# Antibody variants against a plasmid stabilization system protein

The target was a plasmid stabilization system protein: MKRNAGNVQLLLTDRALADLAEIRTYTAANFGKRQSEKYLDDLESALARIKEQPDLLRHEAQFSATLQFYRVNRHLVVCDRSELAIYVLTVIHGNRDIPSRLNELAPSLADEVEILRGKL

The starting antibody Fv, with its heavy and light chains each numbered sequentially, was: VH: QVQLVQSGAEVKKPGASVKVSCKAFGYTFRFYYIHWVRQAPGQGLEWVGWIFPFLGTTRYAQKFQGRVTMTRDTSISTAYMELSRLRSDDTAVYYCARARSSSNMYFDSWGQGTMVTVSS VL: DIQMTQSPSSVSASVGDRVTIACQASQYISNYLNWYQQRPGKAPQLLIYKATTLQSGVPSRFSGSGSGTDFTLTINSLQPEDFATYYCQQDATNSLTFGGGTKLEIK

This is the structural model for those sequences.
């Protein structure tokens, strides 16, 4: 039987929070405030689905050996999944060089995940 | 300018419920954690729990588990805390406070407090 | 839960004095220790976070030190407006706890 299946936590890094704020600002500036709030609602709904059904996350070997991904419209939600928690590491626009961006962020994201893991 | 404005004082009988609101101004409400902290008359500070408005996810101090519910309405930038089955020792000032990050939960802005009095 | 023990519970001092307030955690918390000032009838205000970092707008006479389990808040050259109660708070776990407070009275 599943151990603590209802206790899986979904936690956002500071990087992921910053990405969401940047997406809000960009979308509002280019497509208007109403569309920006709609897109953030879509991202929120996607994160809720991932928490409820972690198996929706997909491996993408061309991007990472271990990280898992979920596409929301033009963005890719990047997660590090463990048995007790799902860490939302970053939200990257699909047109970016994903492997390069992940390499750039890797040291700080590793530090953030260690902090969050310690607080479980 | 960041500001948290709470609903007015409440007087309740034992066994009733109370719902306190916390309206946020001057920042993007859904990207900051809202914590609730209470202070009984003449006593210290006690953490009640938090809500992350973007996801609506919550965590409650064990003492309040089963009696407290935290919710939010992002369309009006407002967080709520409801405490049920009130007892006389729930008499306290209830504060909301915001924190930027899931990895560092220090409270850089506080509401003015809401006095909840529970008396027969 | 991590217990936070503050000492002294109260202190009386004169303007210009140096005051130290101690906070001890029941287990290792690294630098996940924050300090708040609460003036009578007011909400708490953040003074110091991550044990040693001054919040913006906080006078430099306030300083924090320590790591692990033993932490200290120091107020140099005490001013009349420093009359307040001071709280430490840990955020090392998802079950946040505060110290019992230290009431500072100005003579």
């Amino acid at each position: 039987m599943k151990r603590n299946a209802g206790n899986v936590q979904l936690l956002l890094t500071d990087r992921a929070l910053a990405d969401l704020a940047e997406i809000r600002t960009y979308t509002a500036a280019n497509f208007g405030k109403r569309q920006s709030e709609k897109y953030l609602d879509d991202l929120e709904s996607a994160l809720a689905r991932i928490k409820e059904q972690p198996d929706l996350l997909r491996h993408e070997a061309q991007f990472s050996a271990t990280l898992q991904f979920y596409r929301v419209n033009r963005h890719l939600v990047v997660c590090d999944r463990s048995e007790l928690a799902i860490y939302v590491l970053t939200v990257i626009h699909g047109n970016r060089d994903i492997p390069s961006r992940l390499n750039e962020l890797a040291p700080s994201l590793a530090d953030e995940v260690e902090i969050l893991r310690g607080k479980l | 300018q960041v500001q948290l404005v709470q609903s007015g004082a409440e007087v309740k009988k034992p066994g009733a419920s109370v719902k306190v609101s916390c309206k946020a101004f001057g920042y993007t409400f859904r990207f900051y954690y809202i914590h609730w902290v209470r202070q009984a008359p003449g006593q210290g500070l006690e953490w009640v729990g938090w809500i992350f408005p973007f996801l609506g996810t919550t965590r409650y101090a064990q003492k309040f588990q089963g009696r407290v519910t935290m919710t939010r309405d992002t369309s009006i930038s407002t967080a709520y805390m409801e405490l049920s089955r009130l007892r006389s020792d729930d008499t306290a000032v209830y504060y909301c406070a915001r924190a930027r990050s899931s990895s560092n939960m220090y409270f850089d802005s506080w509401g003015q407090g809401t006095m909840v009095t529970v008396s027969s | 839960d991590i217990q936070m023990t503050q000492s002294p519970s109260s202190v009386s001092a004169s303007v210009g004095d140096r005051v130290t307030i101690a906070c001890q955690a029941s287990q290792y918390i690294s630098n996940y220790l924050n300090w708040y000032q609460q003036r009578p009838g007011k909400a708490p205000q953040l003074l110091i976070y991550k044990a040693t970092t001054l919040q913006s707008g906080v006078p430099s006479r306030f300083s924090g030190s320590g790591s692990g389990t033993d932490f200290t808040l120091t107020i140099n050259s005490l001013q009349p407006e420093d009359f307040a109660t001071y709280y430490c708070q840990q955020d090392a776990t998802n079950s946040l706890t505060f110290g019992g407070g230290t009431k500072l009275e100005i003579k």

Nothing was measured at the bench; every structure and every effect on binding was a computed prediction.

1. Heavy F54M was expected to leave binding about as it was. In CDR-H2, the phenylalanine ring had rested against target L20, L43, E44 and L47. Methionine kept only L20 and E44, while heavy T28 gained a hydrogen bond to target R24. A long, nonpolar side chain seemed a passable substitute, but the starting design stayed in place.

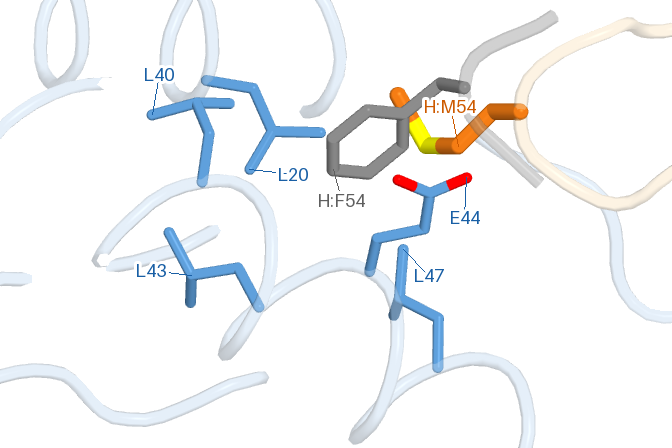
Heavy F54M is shown with the old side chain in gray, the new one in orange, and target L20, L40, L43, E44 and L47 in blue. Each close-up shows one of several predicted models, with close polar atoms joined by dashes; some don't hold up in repeat predictions, and the text doesn't count them.

2. With heavy R100Y + light D91E, the starting design was predicted to be outperformed as a binder. In CDR-H3, arginine had only grazed target L17, whereas tyrosine lay against both D14 and L17. In CDR-L3, the longer acid preserved the salt bridge and backbone hydrogen bond to target K119. Heavy T28 also gained a hydrogen bond to target R24. The ring's broader contact may have helped, though neither mutation was isolated here. Both were carried forward.

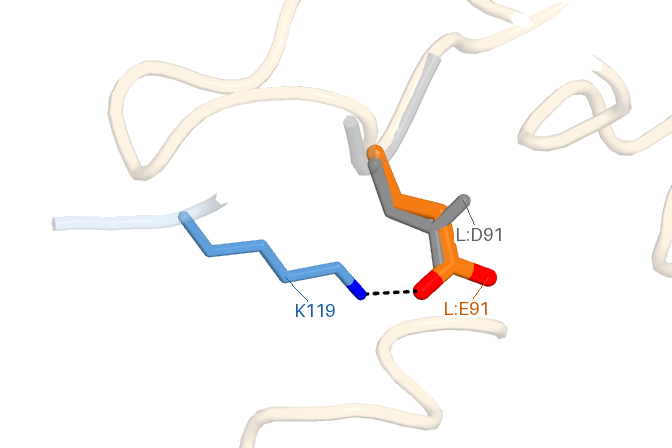
Light D91E is shown beside target K119.

3. When the binder carried heavy R30T, its predicted affinity fell. This CDR-H1 arginine had formed salt bridges with target E37, D41 and E44, hydrogen-bonded to the E37 backbone and leaned on L40. Threonine made no lasting contact, presumably lacking the reach and charge for this acidic helix face. Arginine stayed.

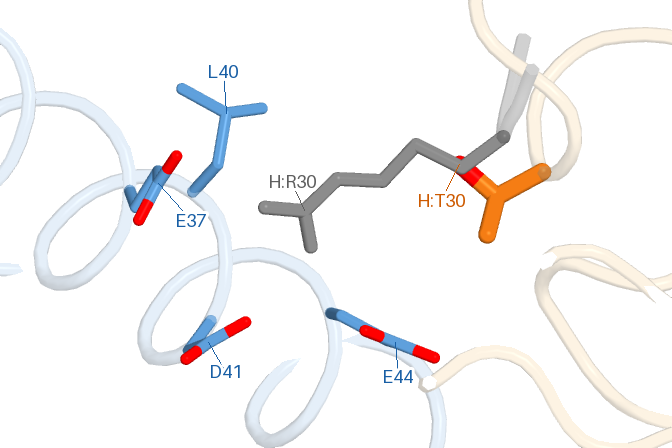
Heavy R30T is shown with target E37, L40, D41 and E44.

4. For the heavy F54M + light E91K candidate, the modelled interface bound far worse. The antibody could not be placed reliably, so no new contacts could be read. Because heavy F54M alone had been tolerated earlier, suspicion fell on the lysine, which replaced the acidic partner of target K119 with a like charge. Neither mutation was kept.

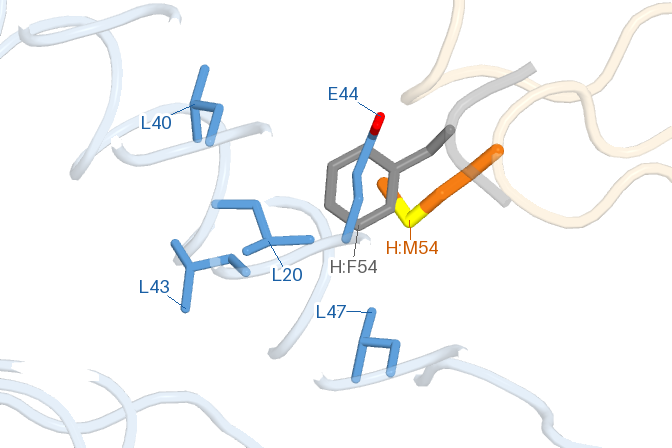
Heavy F54M is shown among target L20, L40, L43, E44 and L47.

5. The takeaway for heavy S102E was that predicted binding improved. Serine and glutamate at this CDR-H3 position made the same backbone hydrogen bond to target K119, while neighboring heavy S103 lost its own. An extra acid near the lysine may have been favorable, but the contacts did not explain the gain. This became the best design so far.

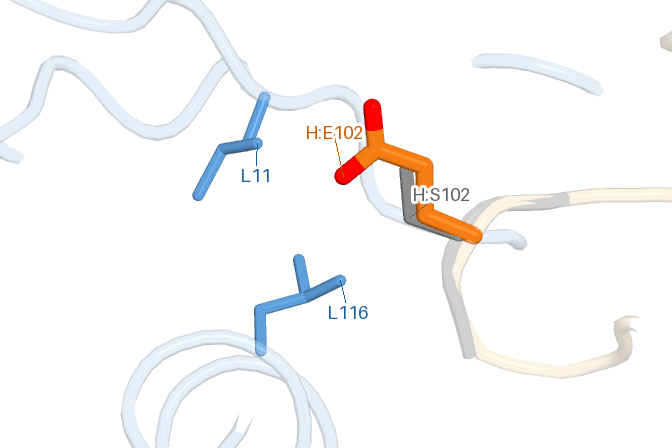
Heavy S102E is shown with target L11 and L116.

6. Swapping in heavy F54P + heavy S103G left a far weaker predicted binder. Proline touched target E44 but gave up L20, L43 and L47, and heavy R72 in the framework lost its salt bridge to E44. Glycine in CDR-H3, like serine before it, only brushed the target. Lost hydrophobic contact was a plausible cause, although either mutation could also have altered its loop's shape. Both were dropped.

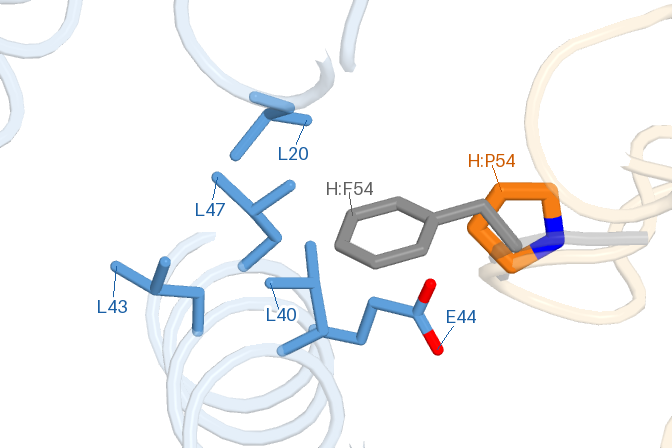
Heavy F54P is shown with target L20, L40, L43, E44 and L47.

7. Heavy F31W + heavy N104R was expected to weaken binding greatly. In CDR-H1, tryptophan retained target L20 and L40 but lost A21 and R24, and heavy F54 slipped off target L43. In CDR-H3, arginine replaced a hydrogen bond to target D14 with a salt bridge, and heavy S103 gained a hydrogen bond to that acid. The bulky indole may have disturbed the packing, but the blame could not be apportioned. The pair was set aside.

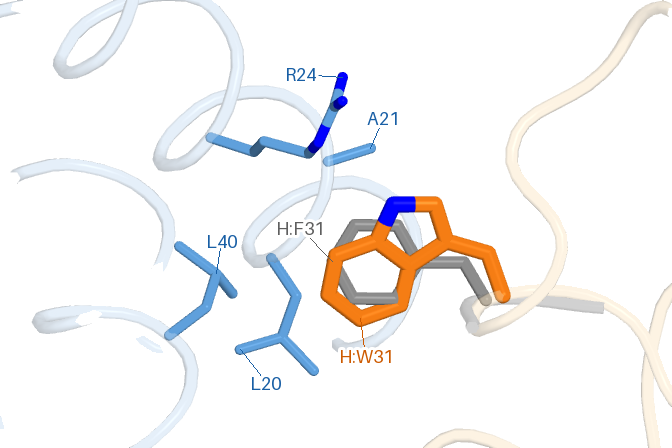
Heavy F31W is shown with target L20, A21, R24 and L40.

8. Against heavy N104D + light E91G, the best design so far remained much the better predicted binder. Aspartate put a negative charge beside target D14, where asparagine had made a hydrogen bond. Glycine kept the backbone hydrogen bond to target K119 but lost the salt bridge. Added repulsion and lost attraction could both have contributed, and neither mutation was retained.

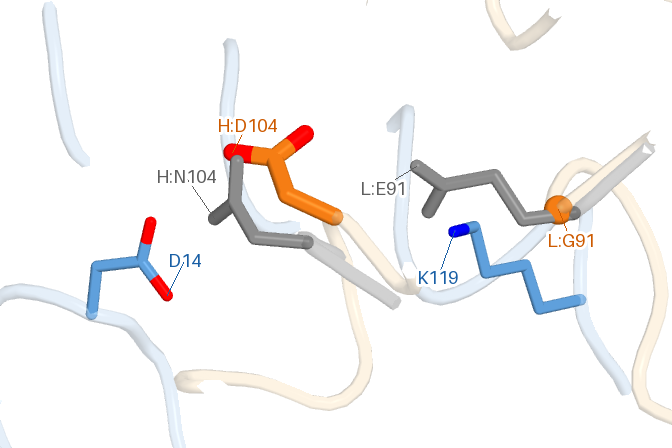
Heavy N104D + light E91G is shown with target D14 and K119.

9. With light E91Y in the binder, computed affinity fell. The backbone hydrogen bond to target K119 survived, but neutral tyrosine could not form the salt bridge. This single mutation suggested that negative charge mattered here, and glutamate stayed.

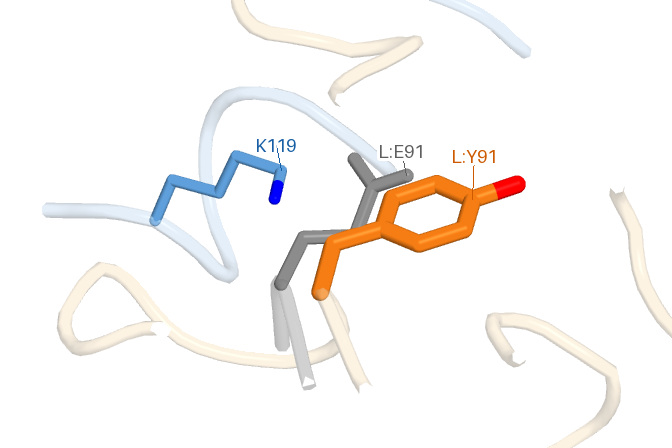
Light E91Y is shown beside target K119.

10. For the heavy F31L candidate, the interface was predicted to bind better. Leucine held on to target L20 and A21 and released R24 and L40, while heavy F54 picked up L40. The smaller hydrophobic residue may have let that ring settle more comfortably against the helices. The mutation was carried forward.

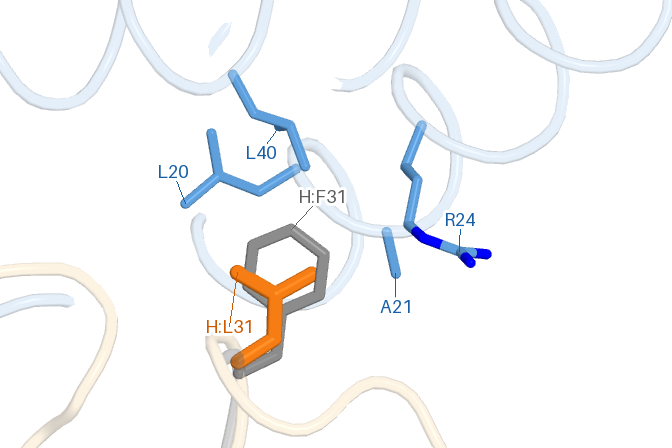
Heavy F31L is shown with target L20, A21, R24 and L40.

11. The takeaway for heavy F54Y + heavy L55Y was that predicted binding deteriorated sharply. The phenylalanine had contacted target L20, L40, L43 and E44, and the adjacent leucine had covered L47. No dependable bound arrangement emerged for the candidate, so a poor fit of hydroxyl-bearing rings on this nonpolar surface remained a conjecture. Both mutations were discarded.

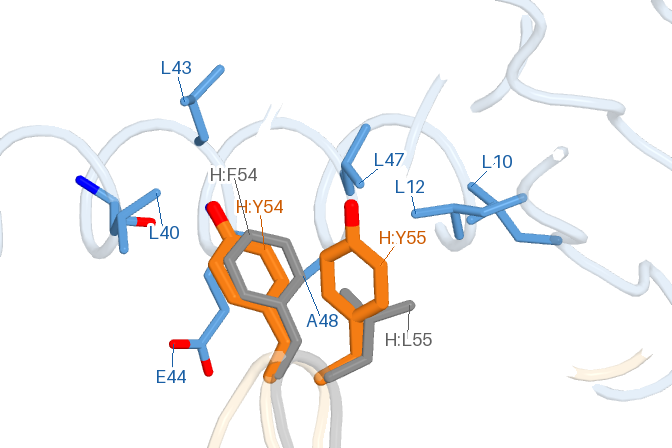
Heavy F54Y + heavy L55Y is laid onto the earlier design's pose, with target L10, L12, L40, L43, E44, L47 and A48.

12. Swapping in heavy F54Y alone gave a weaker binder in the prediction. Tyrosine kept target L20, L40 and E44 and added hydrogen bonds to the L40 and E44 backbone. However, it lost L43, and heavy F52 lost target L12. The new bonds apparently did not repay the cost of accommodating a hydroxyl among leucines. Phenylalanine stayed.

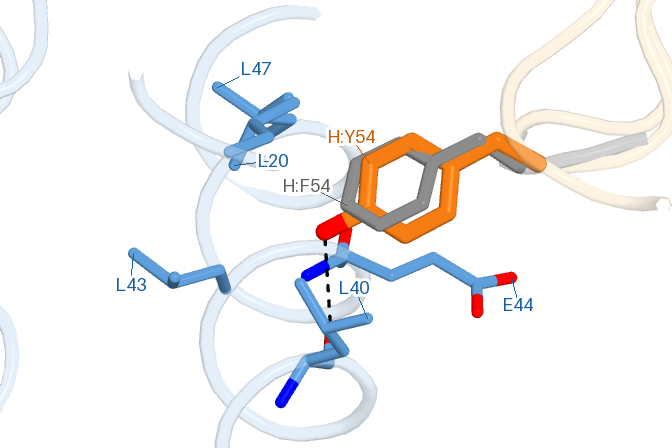
Heavy F54Y is shown with target L20, L40, L43, E44 and L47.

13. Light Y32Q + light A92R was expected to improve binding. In CDR-L1, tyrosine had skimmed target I115, and glutamine skimmed I115 and K119. In CDR-L3, arginine remained as marginal to target G118 and K119 as alanine had been. Elsewhere, heavy R59 gained a hydrogen bond to the K119 backbone, and heavy M105 settled against that lysine. The benefit may therefore have been indirect, with neither mutation separately responsible for certain. Both entered the best design so far.

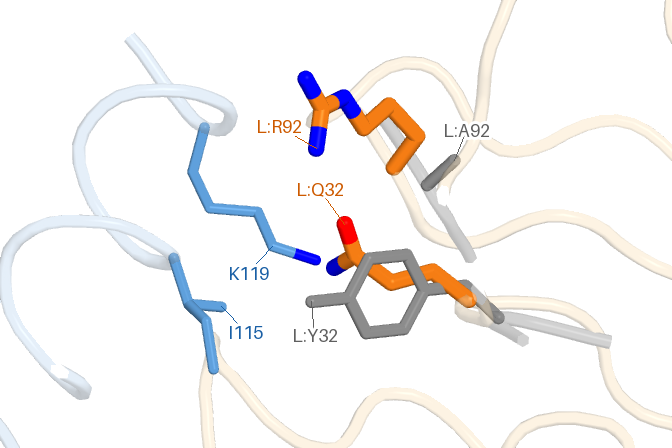
Light Y32Q + light A92R is shown with target I115 and K119.

14. With light E91D, the best design so far was predicted to be roughly matched. Aspartate kept the backbone hydrogen bond to target K119 but lost the salt bridge, while heavy E102 gained contact with target L116 and K119. Those contacts may have compensated, or a nearby negative charge, which tyrosine had lacked, may have sufficed. Glutamate was retained.

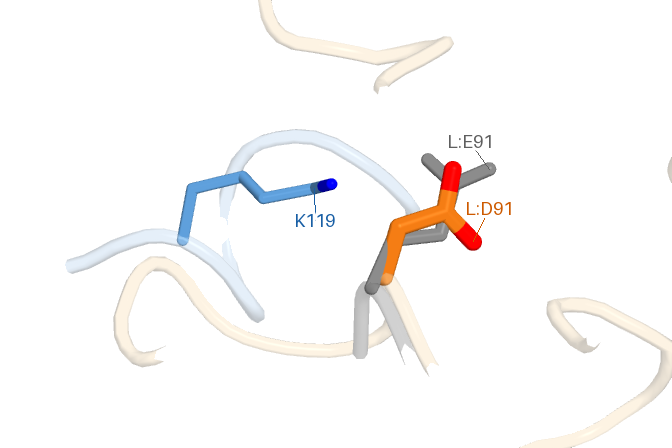
Light E91D is shown beside target K119.

15. When the binder carried heavy N104Y + heavy M105Q, its computed affinity held about steady. Tyrosine traded the hydrogen bond to target D14 for packing against D14 and I115. Glutamine lay along target K119, as methionine had, and added a hydrogen bond. Nearby, heavy E102 reached target L116, and heavy S103 hydrogen-bonded to target E112. These added CDR-H3 contacts brought no clear advantage, and the pair was not adopted.

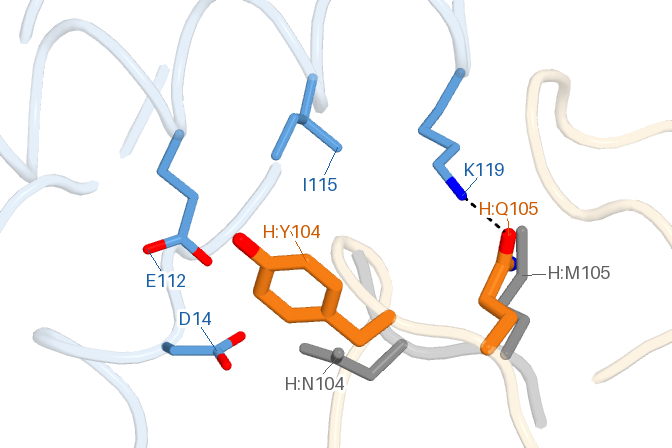
Heavy N104Y + heavy M105Q is shown with target D14, E112, I115 and K119.

16. For the heavy F54V candidate, the modelled interface bound worse. Valine touched target E44 but no longer L20, L40 or L43. Heavy L55 lost target E44 and heavy M105 lost target K119, although heavy E102 gained contact with that lysine. Valine was probably too short to reach the leucines, and phenylalanine stayed.

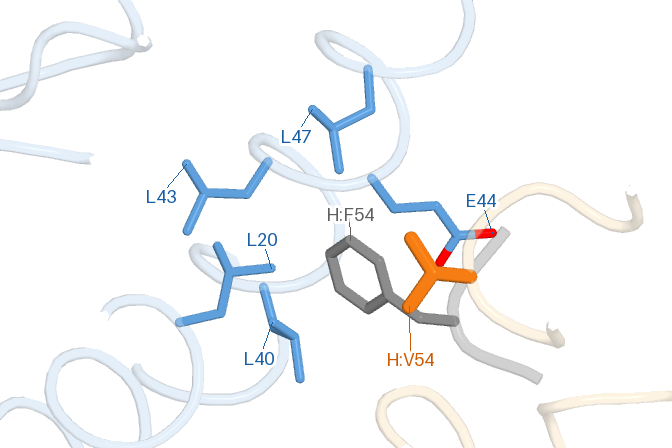
Heavy F54V is shown with target L20, L40, L43, E44 and L47.

The best design overall was candidate 13, which carried heavy F31L + R100Y + S102E and light Y32Q + D91E + A92R. Its interface was modelled with confidence, and it was predicted to bind far better than the start.

Its sequence was: VH: QVQLVQSGAEVKKPGASVKVSCKAFGYTFRLYYIHWVRQAPGQGLEWVGWIFPFLGTTRYAQKFQGRVTMTRDTSISTAYMELSRLRSDDTAVYYCARAYSESNMYFDSWGQGTMVTVSS VL: DIQMTQSPSSVSASVGDRVTIACQASQYISNQLNWYQQRPGKAPQLLIYKATTLQSGVPSRFSGSGSGTDFTLTINSLQPEDFATYYCQQERTNSLTFGGGTKLEIK

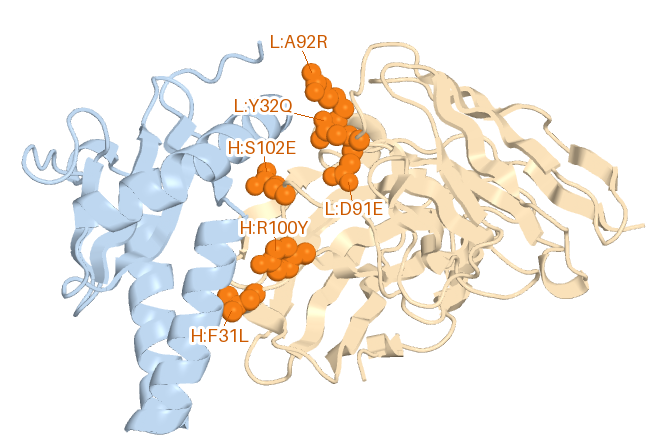
The whole final complex is shown with the target in pale blue, the binder in pale orange, and side chains that differ from the start as orange spheres.

On the target's leucine-rich surface, the predictions favored well-fitted nonpolar side chains: phenylalanine at heavy 54 against L20, L40 and L43, and leucine at heavy 31 against L20 and A21, flanked by heavy F52 and L55. Methionine at heavy 54 was tolerated in the starting design, but short or hydroxyl-bearing replacements fared worse. Target E37, D41 and E44 were best met by a long, positive side chain at heavy 30, with heavy R72 also pairing with E44.

Around target K119, the predictions favored an acid at light 91 and glutamate over serine at heavy 102, along with light Q32 and R92 as a pair. Target D14 was met by a ring at heavy 100 and neutral hydrogen-bond donors at heavy 101 and 104. The predictions argued against removing the charge at heavy 30 or light 91 and, on the weaker evidence of paired mutations, against tryptophan at heavy 31, an acid at heavy 104 or a base at light 91.